# Reading a Binder Surface: Case Study of a DUF6318 Domain

The binder in this study covers a mixed surface. Oily and aromatic side chains form its middle, acidic and basic residues sit around them, and a proline-bearing loop lies at one edge. This surface belongs to the DUF6318 domain-containing protein of *Neomicrococcus aestuarii*. The binder is a 75-residue minibinder built of helices and a loop-like C-terminal tail.

Every structure and outcome below was computed, not measured: the verdicts are a model's predictions of binding, and no experiment stands behind them.

Target sequence: MAKPQEATPTSPAKNIPEPVMPAAAKKNTAEGLEAFTRYWFEVHNYAQKTGDTKQMMALCVEESAFCDHRKESVDQFTERNAWMIDGDTIISTYFSDQSETPAGYKVSIVEIDQEGRKVYNSDGPIVEANLKSTSGAFESYSIWRDGGWRFLAIDPIDGVEYEQR

Starting binder sequence: MKKDLNVDQINEQIAYMKELLFVNPDIDIEDVIRRIAEKFGVDEDVVEAVISAPYYEYRDKIRRFWNEDFFIVRR

In the starting model, the binder's helix 1 lay along the target's Thr101–Ala103 loop, with Tyr16 on Pro102 and Glu19 hydrogen-bonded to Thr101. Further along, Phe22 packed against Tyr141, Leu152, Ala153 and Asp155. Helix 3 supplied Lys61, which formed salt bridges with Asp155 and Asp158, along with Phe65 on Phe138, Ile154 and Pro156, and Trp66 on Ala65, Phe66 and His69. This design was the first running best. Each variant was built on the running best of its moment and compared with it.

## K61E and F70N

Incorporating K61E in helix 3 and F70N in the tail was predicted to reduce affinity sharply, so the starting design remained the running best. Lys61 had bridged the target's Asp155 and Asp158 and hydrogen-bonded to the backbone of Pro156, while Phe70 had only grazed Phe138. The model could not place either new side chain reliably. Glutamate would probably be repelled by the two aspartates, but the pair of mutations was not separated.

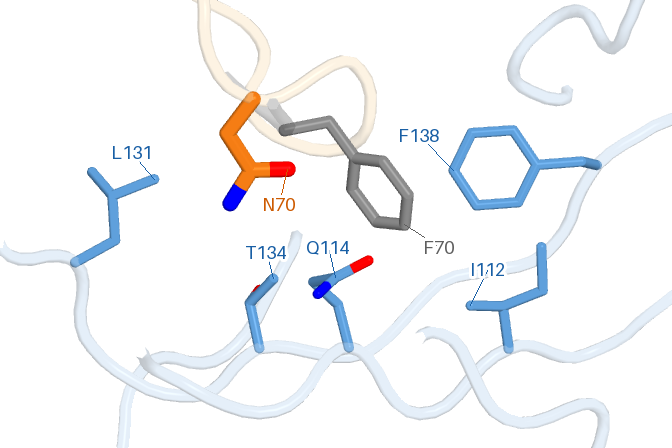
F70N, with the old side chain in gray, the new one in orange and target residues including Gln114, Leu131 and Phe138 in blue. Here and below, any dashes link polar atoms that lie close in one sampled model; a bond that most other predictions lack is treated as absent in the text.

## E19K, V23L and F70Y

Note: E19K and V23L in helix 1, with F70Y in the tail, were together expected to weaken the complex with the target severely. The running best did not change. Glu19 had hydrogen-bonded to Thr101 and to the backbone of Ala103, Val23 had packed on Glu63, and Phe70 had made only slight contact with Phe138. None of the replacements settled into a dependable position, so the contacts cannot show which one did the harm.

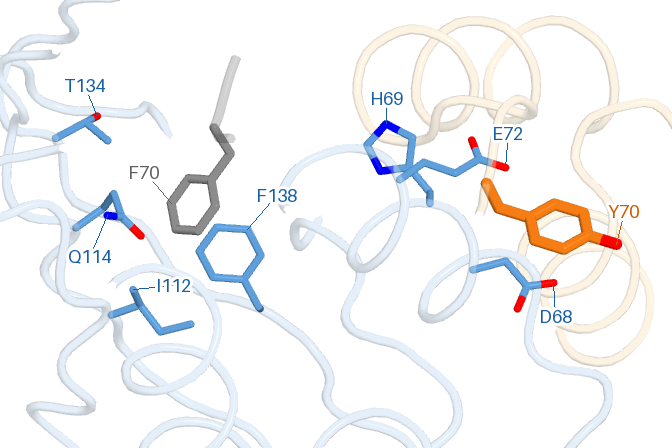
F70Y, with the variant laid onto the earlier design's pose, near target residues Gln114, Thr134 and Phe138.

## K61R and V73F

Here K61R in helix 3 and V73F in the tail raised predicted binding, and the variant became the running best. Arg61 kept the salt bridge with Asp158 but lost the one with Asp155 and the bond to the backbone of Pro156. Val73 had held no steady contact, whereas Phe73 packed on the target's Gln76, Arg80 and Ala129. The new aromatic surface may account for the gain, though the two mutations were tried only together.

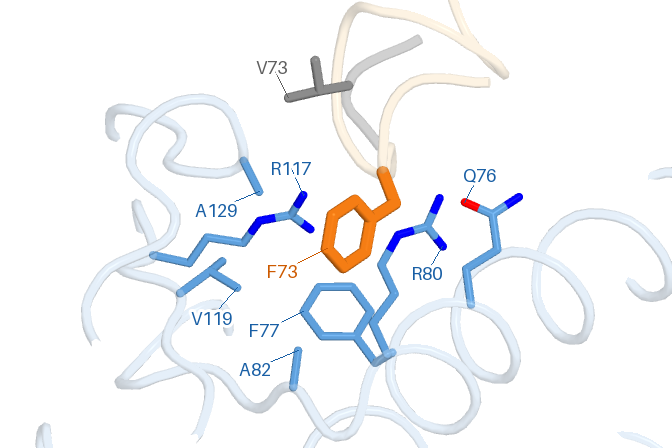
V73F, shown with target residues Gln76, Arg80 and Ala129.

## Y16I

The Y16I variant, altered in helix 1, was predicted to be a far weaker binder than the running best, which stood. Both Tyr16 and Ile16 packed on the target's Pro102. Around them, however, Phe22 lost its backbone pairing with Ala65 and its packing on Leu152, and Phe40 came away from Pro102. Glu19 reached Tyr105 and Phe65 reached Tyr162, without rescuing the prediction. An aromatic ring probably suits this proline better than a branched aliphatic chain.

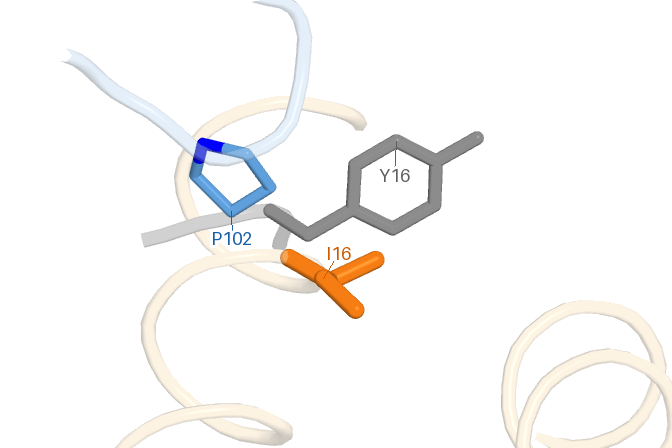
Y16I, shown with target residue Pro102.

## V23K and F65L

If V23K in helix 1 and F65L in helix 3 were made, binding to the target would probably be badly compromised, according to the model. The running best was kept. Val23 had packed on Glu63, and Phe65 had covered Phe138, Ile154 and Pro156. Neither new side chain could be placed with confidence. Leucine lacks the aromatic ring of phenylalanine, which may matter on this oily patch, but the lysine could equally have contributed.

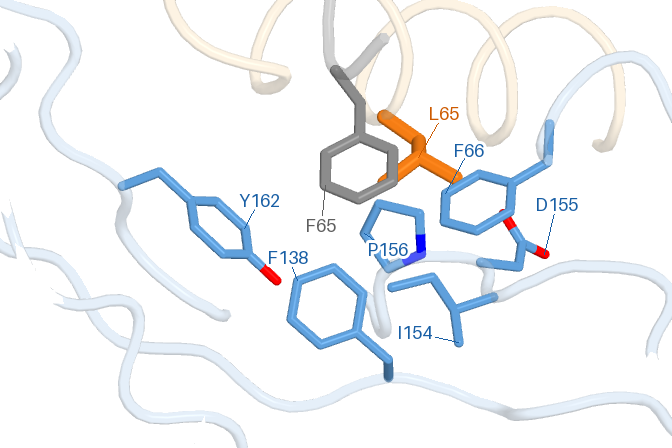
F65L, shown with target residues Phe138, Ile154 and Pro156.

## W66Y

Flag on W66Y, in helix 3: possible large affinity loss, by prediction. The running best stayed in place. Trp66 had packed on Ala65, Phe66 and His69 and made a backbone hydrogen bond to His69. Tyr66 kept that bond and the packing on Phe66 and His69, and added a hydrogen bond to the backbone of Phe66, but lost its packing on Ala65. Phe65 also moved onto Phe66. The smaller ring system probably covered the patch less fully, although so many surviving contacts leave the size of the drop partly unexplained.

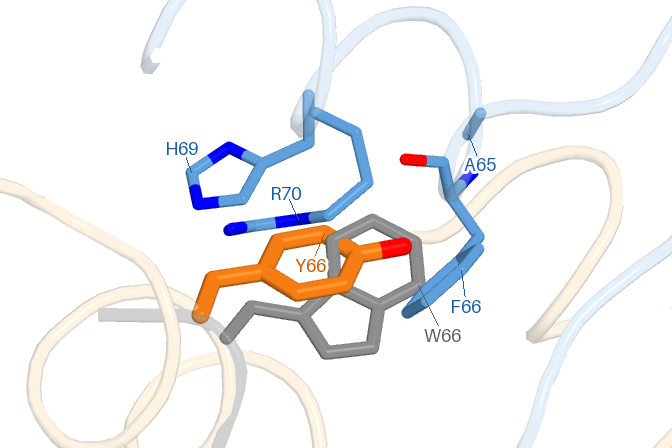
W66Y, shown with target residues Ala65, Phe66 and His69.

## V23A

Incorporating V23A in helix 1 was predicted to reduce affinity greatly, and the running best was retained. Val23 had packed on the target's Glu63. Ala23 made only faint contact with Glu63 and Ala65. The loss of side-chain bulk is the likeliest reason, and here no other mutation clouds the comparison.

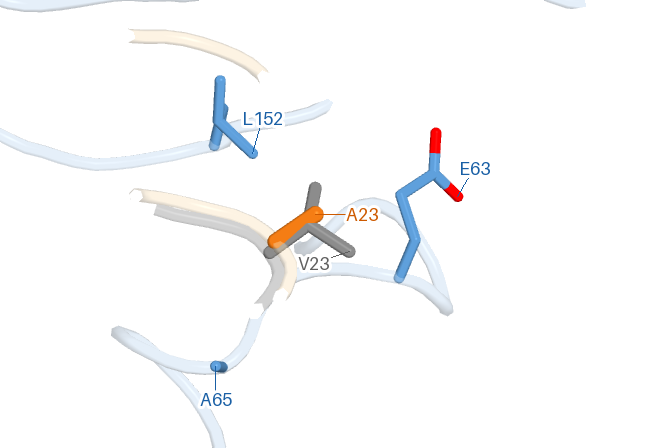
V23A, shown with target residues Glu63, Ala65 and Leu152.

## E12Q, D69Y and F70W

Note: E12Q in helix 1, D69Y at the end of helix 3 and F70W in the tail were together expected to strengthen the complex with the target. The variant became the running best. Residue 12 brushed Pro102 before and after. Asp69 had only skimmed Tyr162, while Tyr69 packed on Gln114, Thr134 and Phe138. Phe70 had packed on Gln114; Trp70 instead packed on His44, Phe66, Arg70 and Ile154. Phe73 also gained a backbone hydrogen bond to Gln76. The broader aromatic coverage plausibly helped, but the share owed to each mutation is unknown.

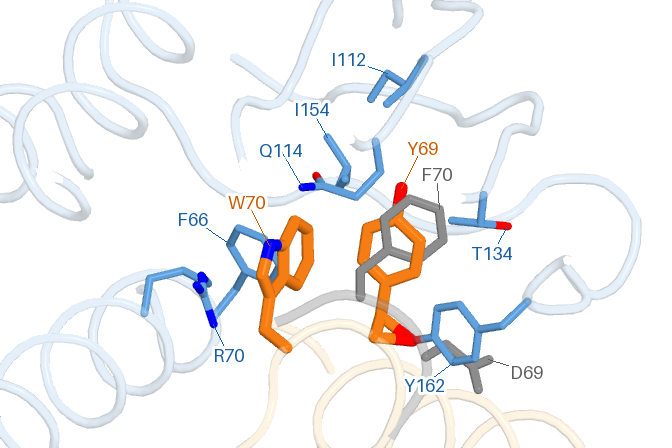
D69Y and F70W, shown with target residues Phe66, Arg70, Gln114 and Ile154.

## R74Q

Here R74Q, a single change in the tail, raised predicted binding, and the variant became the running best. Arg74 had packed on and formed a salt bridge with the target's Glu72, whereas Gln74 barely met Arg80. Lys18 also lost a hydrogen bond to Tyr141 and a salt bridge with Asp155. In exchange, Tyr58 packed on and hydrogen-bonded to Asp155, and Phe65 reached Tyr162. These trades do not clearly explain why giving up two salt bridges should help.

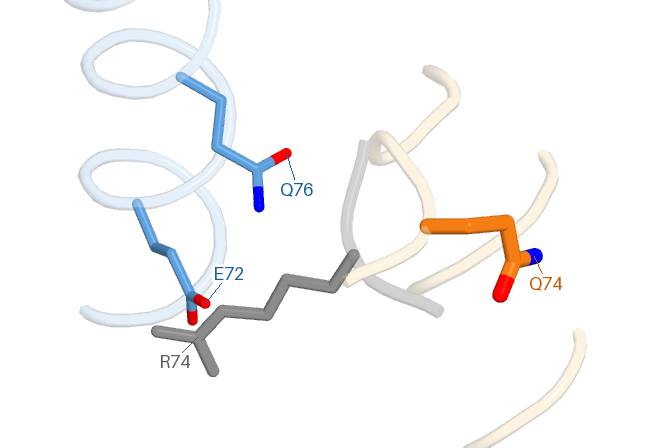
R74Q, shown with target residues Glu72 and Gln76.

## R64Y and F65Y

The variant with R64Y and F65Y, neighbors in helix 3, was predicted to be a far weaker binder than the running best, which was unchanged. Residue 64 had no steady target contact in either form. Phe65 had packed on Phe138, Ile154, Pro156 and Tyr162; Tyr65 kept only Phe138 and Pro156. Phe22 lost its backbone pairing with Phe66, Tyr69 left Tyr162, and Trp70 lost its hydrogen bond to Thr89. A polar hydroxyl may sit poorly in this oily patch, though R64Y was present too.

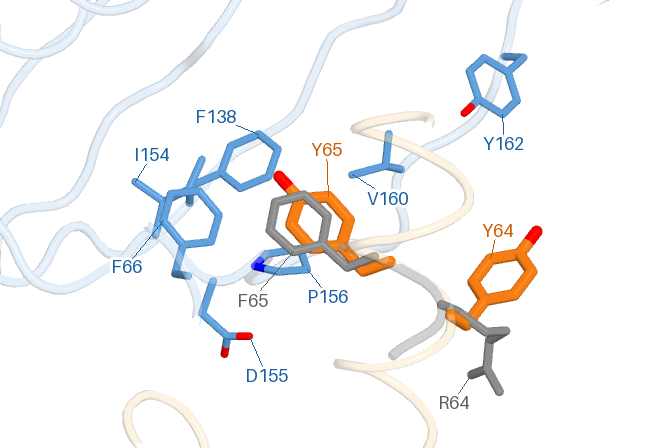
R64Y and F65Y, shown with target residues Phe138, Ile154, Pro156 and Tyr162.

## A15M

If A15M in helix 1 were made, binding to the target would probably be compromised, by the model's estimate. The running best held. Ala15 had packed on Pro102 alone, and Met15 touched Thr101, Pro102 and Tyr141. Lys18 regained its salt bridge with Asp155, but Tyr58 lost its contacts with that residue and Trp70 its hydrogen bond to Thr89. The longer side chain may have disturbed the fit elsewhere, so that added local contact brought no net benefit.

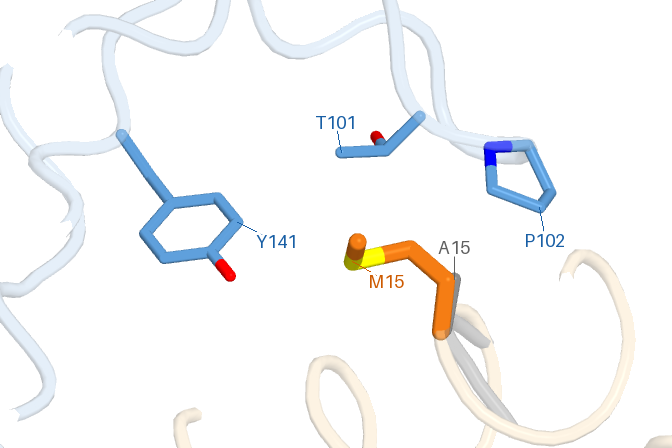
A15M, shown with target residues Thr101, Pro102 and Tyr141.

## K39Y, F65I and Y69N

Flag on K39Y in helix 2, with F65I and Y69N in helix 3: possible large affinity loss, as predicted for the three together. The running best was not replaced. Lys39 had packed on Pro102, Phe65 on the patch from Phe138 to Tyr162, and Tyr69 on Gln114, Thr134, Phe138 and Tyr162. The model had no trustworthy placement for any replacement. Two aromatic rings were removed from neighboring surfaces, a plausible cause, but the mutations cannot be ranked.

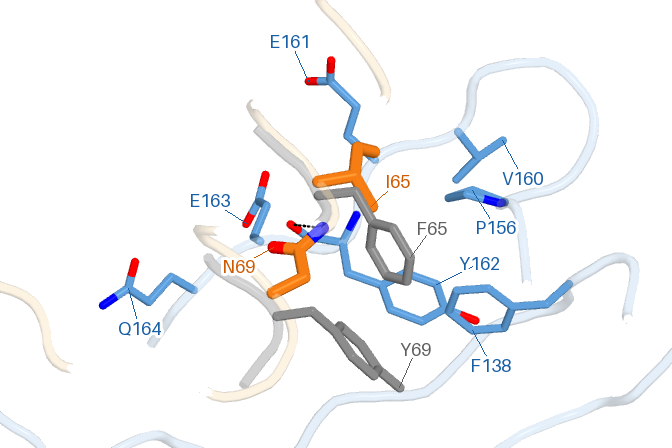
F65I and Y69N, shown with target residues Phe138, Pro156 and Tyr162.

## R64A, F65L and F71T

Incorporating R64A and F65L in helix 3, with F71T in the tail, was predicted to reduce affinity strongly, and the running best remained. Residue 64 again had no steady contact. Leu65 kept Phe138 and Pro156 but lost Ile154 and Tyr162. Phe71 had packed on Ala129 and Leu131, with a backbone hydrogen bond to Ser73; Thr71 exchanged these for a hydrogen bond to His69 and a backbone one to Arg117. Tyr58 also lost Asp155. Less oily surface was buried at two positions, which may explain the drop without dividing the blame.

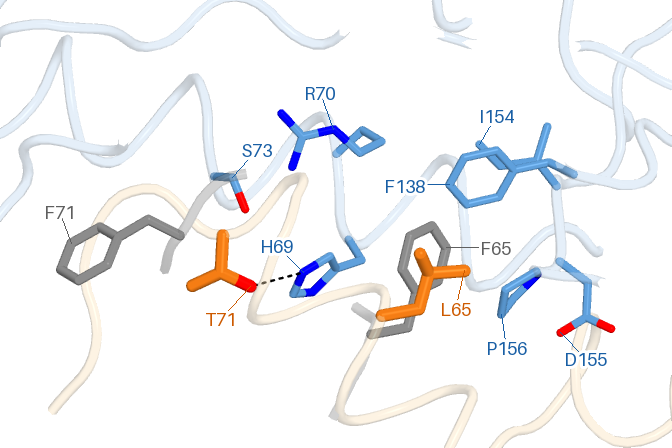
F65L and F71T, shown with target residues His69, Ser73, Phe138 and Ile154.

## N24D, W66Y and Y69P

Note: N24D in the loop after helix 1, with W66Y and Y69P in helix 3, was expected to weaken the complex with the target severely. The running best carried on. The whole binder shifted in the model. Asn24 had only grazed Ala65, and Asp24 held nothing steady. Tyr66 kept its packing and gained hydrogen bonds, yet Pro69 barely met Arg117 and Leu131 where Tyr69 had packed broadly. Proline also tends to disrupt helices, a possible factor in the shift.

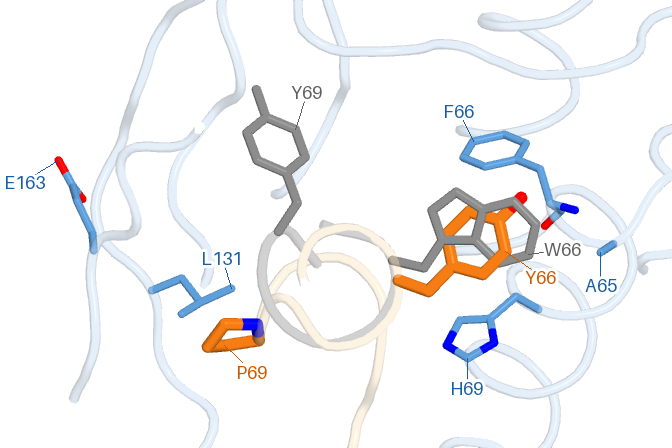
W66Y and Y69P, with the old binder laid onto the new pose, near target residues Ala65, Phe66, His69 and Leu131.

## W66H

Here W66H, alone in helix 3, lowered predicted binding by a large margin, and the running best survived. His66 still packed on Phe66 and His69 and gained a hydrogen bond to His69, but it lost Ala65. Phe22 lost its backbone pairing with Phe66 and its packing on Ala153, and Tyr58 no longer packed on Asp155. The smaller, more polar ring probably could not replace tryptophan's broad oily face.

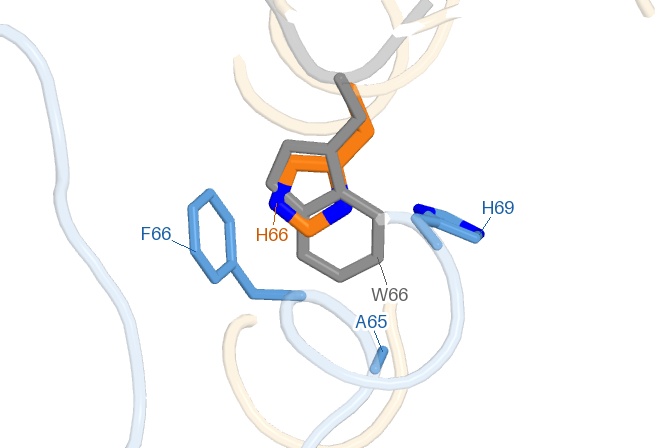
W66H, shown with target residues Ala65, Phe66 and His69.

## Y16F and Y69T

The variant with Y16F in helix 1 and Y69T in helix 3 was predicted to be a weaker binder than the running best, which was kept. Phe16 packed on Pro102 just as Tyr16 had. Thr69 only brushed Leu131 and Tyr162, giving up Gln114, Thr134 and Phe138. Phe65 also lost Tyr162, and Trp70 lost hydrogen bonds to Thr89 and Gln114. The missing ring at position 69 is the more visible change, but the test does not isolate it.

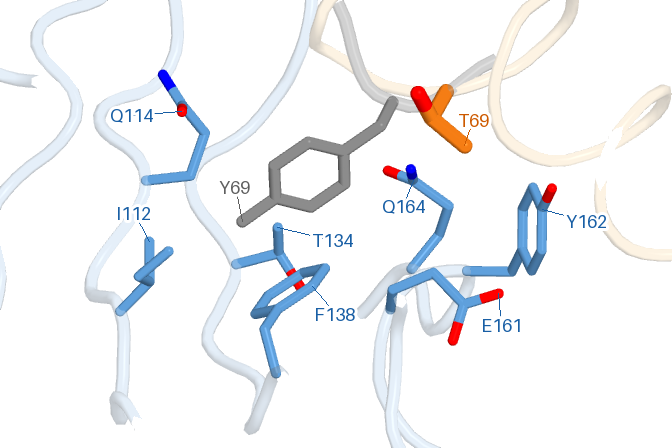
Y69T, shown with target residues Gln114, Thr134, Phe138 and Tyr162.

## W70T and F73V

If W70T and F73V were made in the tail, binding to the target would probably be compromised, the model suggested. The running best was again retained. Trp70 had packed on His44, Phe66, Arg70 and Ile154 and hydrogen-bonded to Thr89 and Gln114; Thr70 made only glancing contacts. Phe73 had packed on Gln76, Phe77, Arg80 and Ala129, and Val73 held nothing steady. Losing two large aromatic side chains probably left the tail poorly anchored, with their separate effects unresolved.

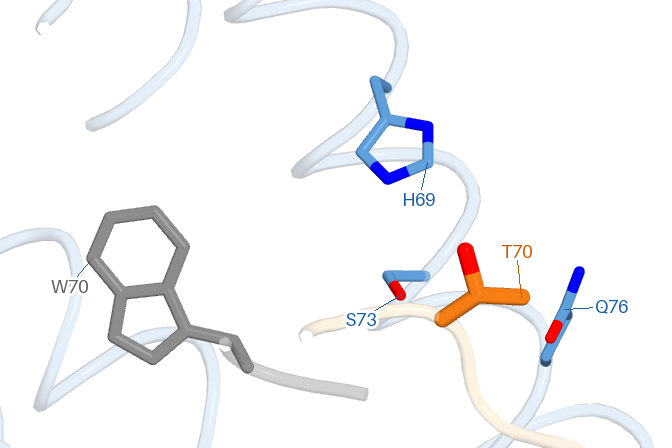
W70T, with the old binder laid onto the new pose, near target residues His69, Ser73 and Gln76.

## The Final Design

The overall best was the R74Q variant, which also carried E12Q, K61R, D69Y, F70W and V73F. It was predicted to bind far better than the starting design.

Final binder sequence: MKKDLNVDQINQQIAYMKELLFVNPDIDIEDVIRRIAEKFGVDEDVVEAVISAPYYEYRDRIRRFWNEYWFIFQR

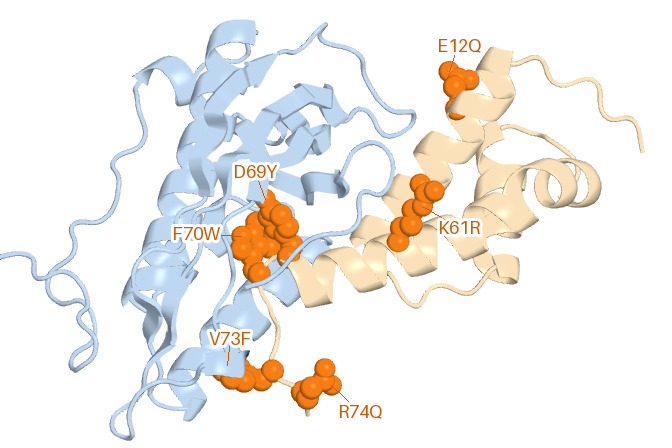
The whole final complex, with the target in pale blue, the binder in pale orange and the side chains that differ from the start as orange spheres.

## What This Target Wants from a Binder

The predictions favor a broad aromatic face on helix 3 and the tail. The clearest case is position 66, where tryptophan covers the target's Ala65, Phe66 and His69: tyrosine and histidine each failed alone, despite keeping or gaining hydrogen bonds. Phenylalanine is favored at 65, over Phe138, Ile154 and Pro156. Leucine, isoleucine and tyrosine all fared far worse there, though always in company.

Tyrosine at 69, tryptophan at 70 and phenylalanine at 73 arrived in improved combinations, and variants that removed them were predicted to be weaker. None was tested alone, so their value is likely rather than settled. The same caution applies to phenylalanine at 71.

On helix 1, valine at 23 and an aromatic residue at 16 are favored: alanine at 23 and isoleucine at 16 were each costly alone. Position 15 favors a small residue, since methionine weakened predicted binding despite touching more of the target.

Charge calls for more care. A basic residue at 61 suits the target's Asp155 and Asp158, and glutamate there is best avoided, although it was tested only alongside another mutation. Yet R74Q improved the prediction while giving up a salt bridge with Glu72. For this target, the predictions favor well-fitted aromatic coverage over simply counting polar bonds or adding bulk.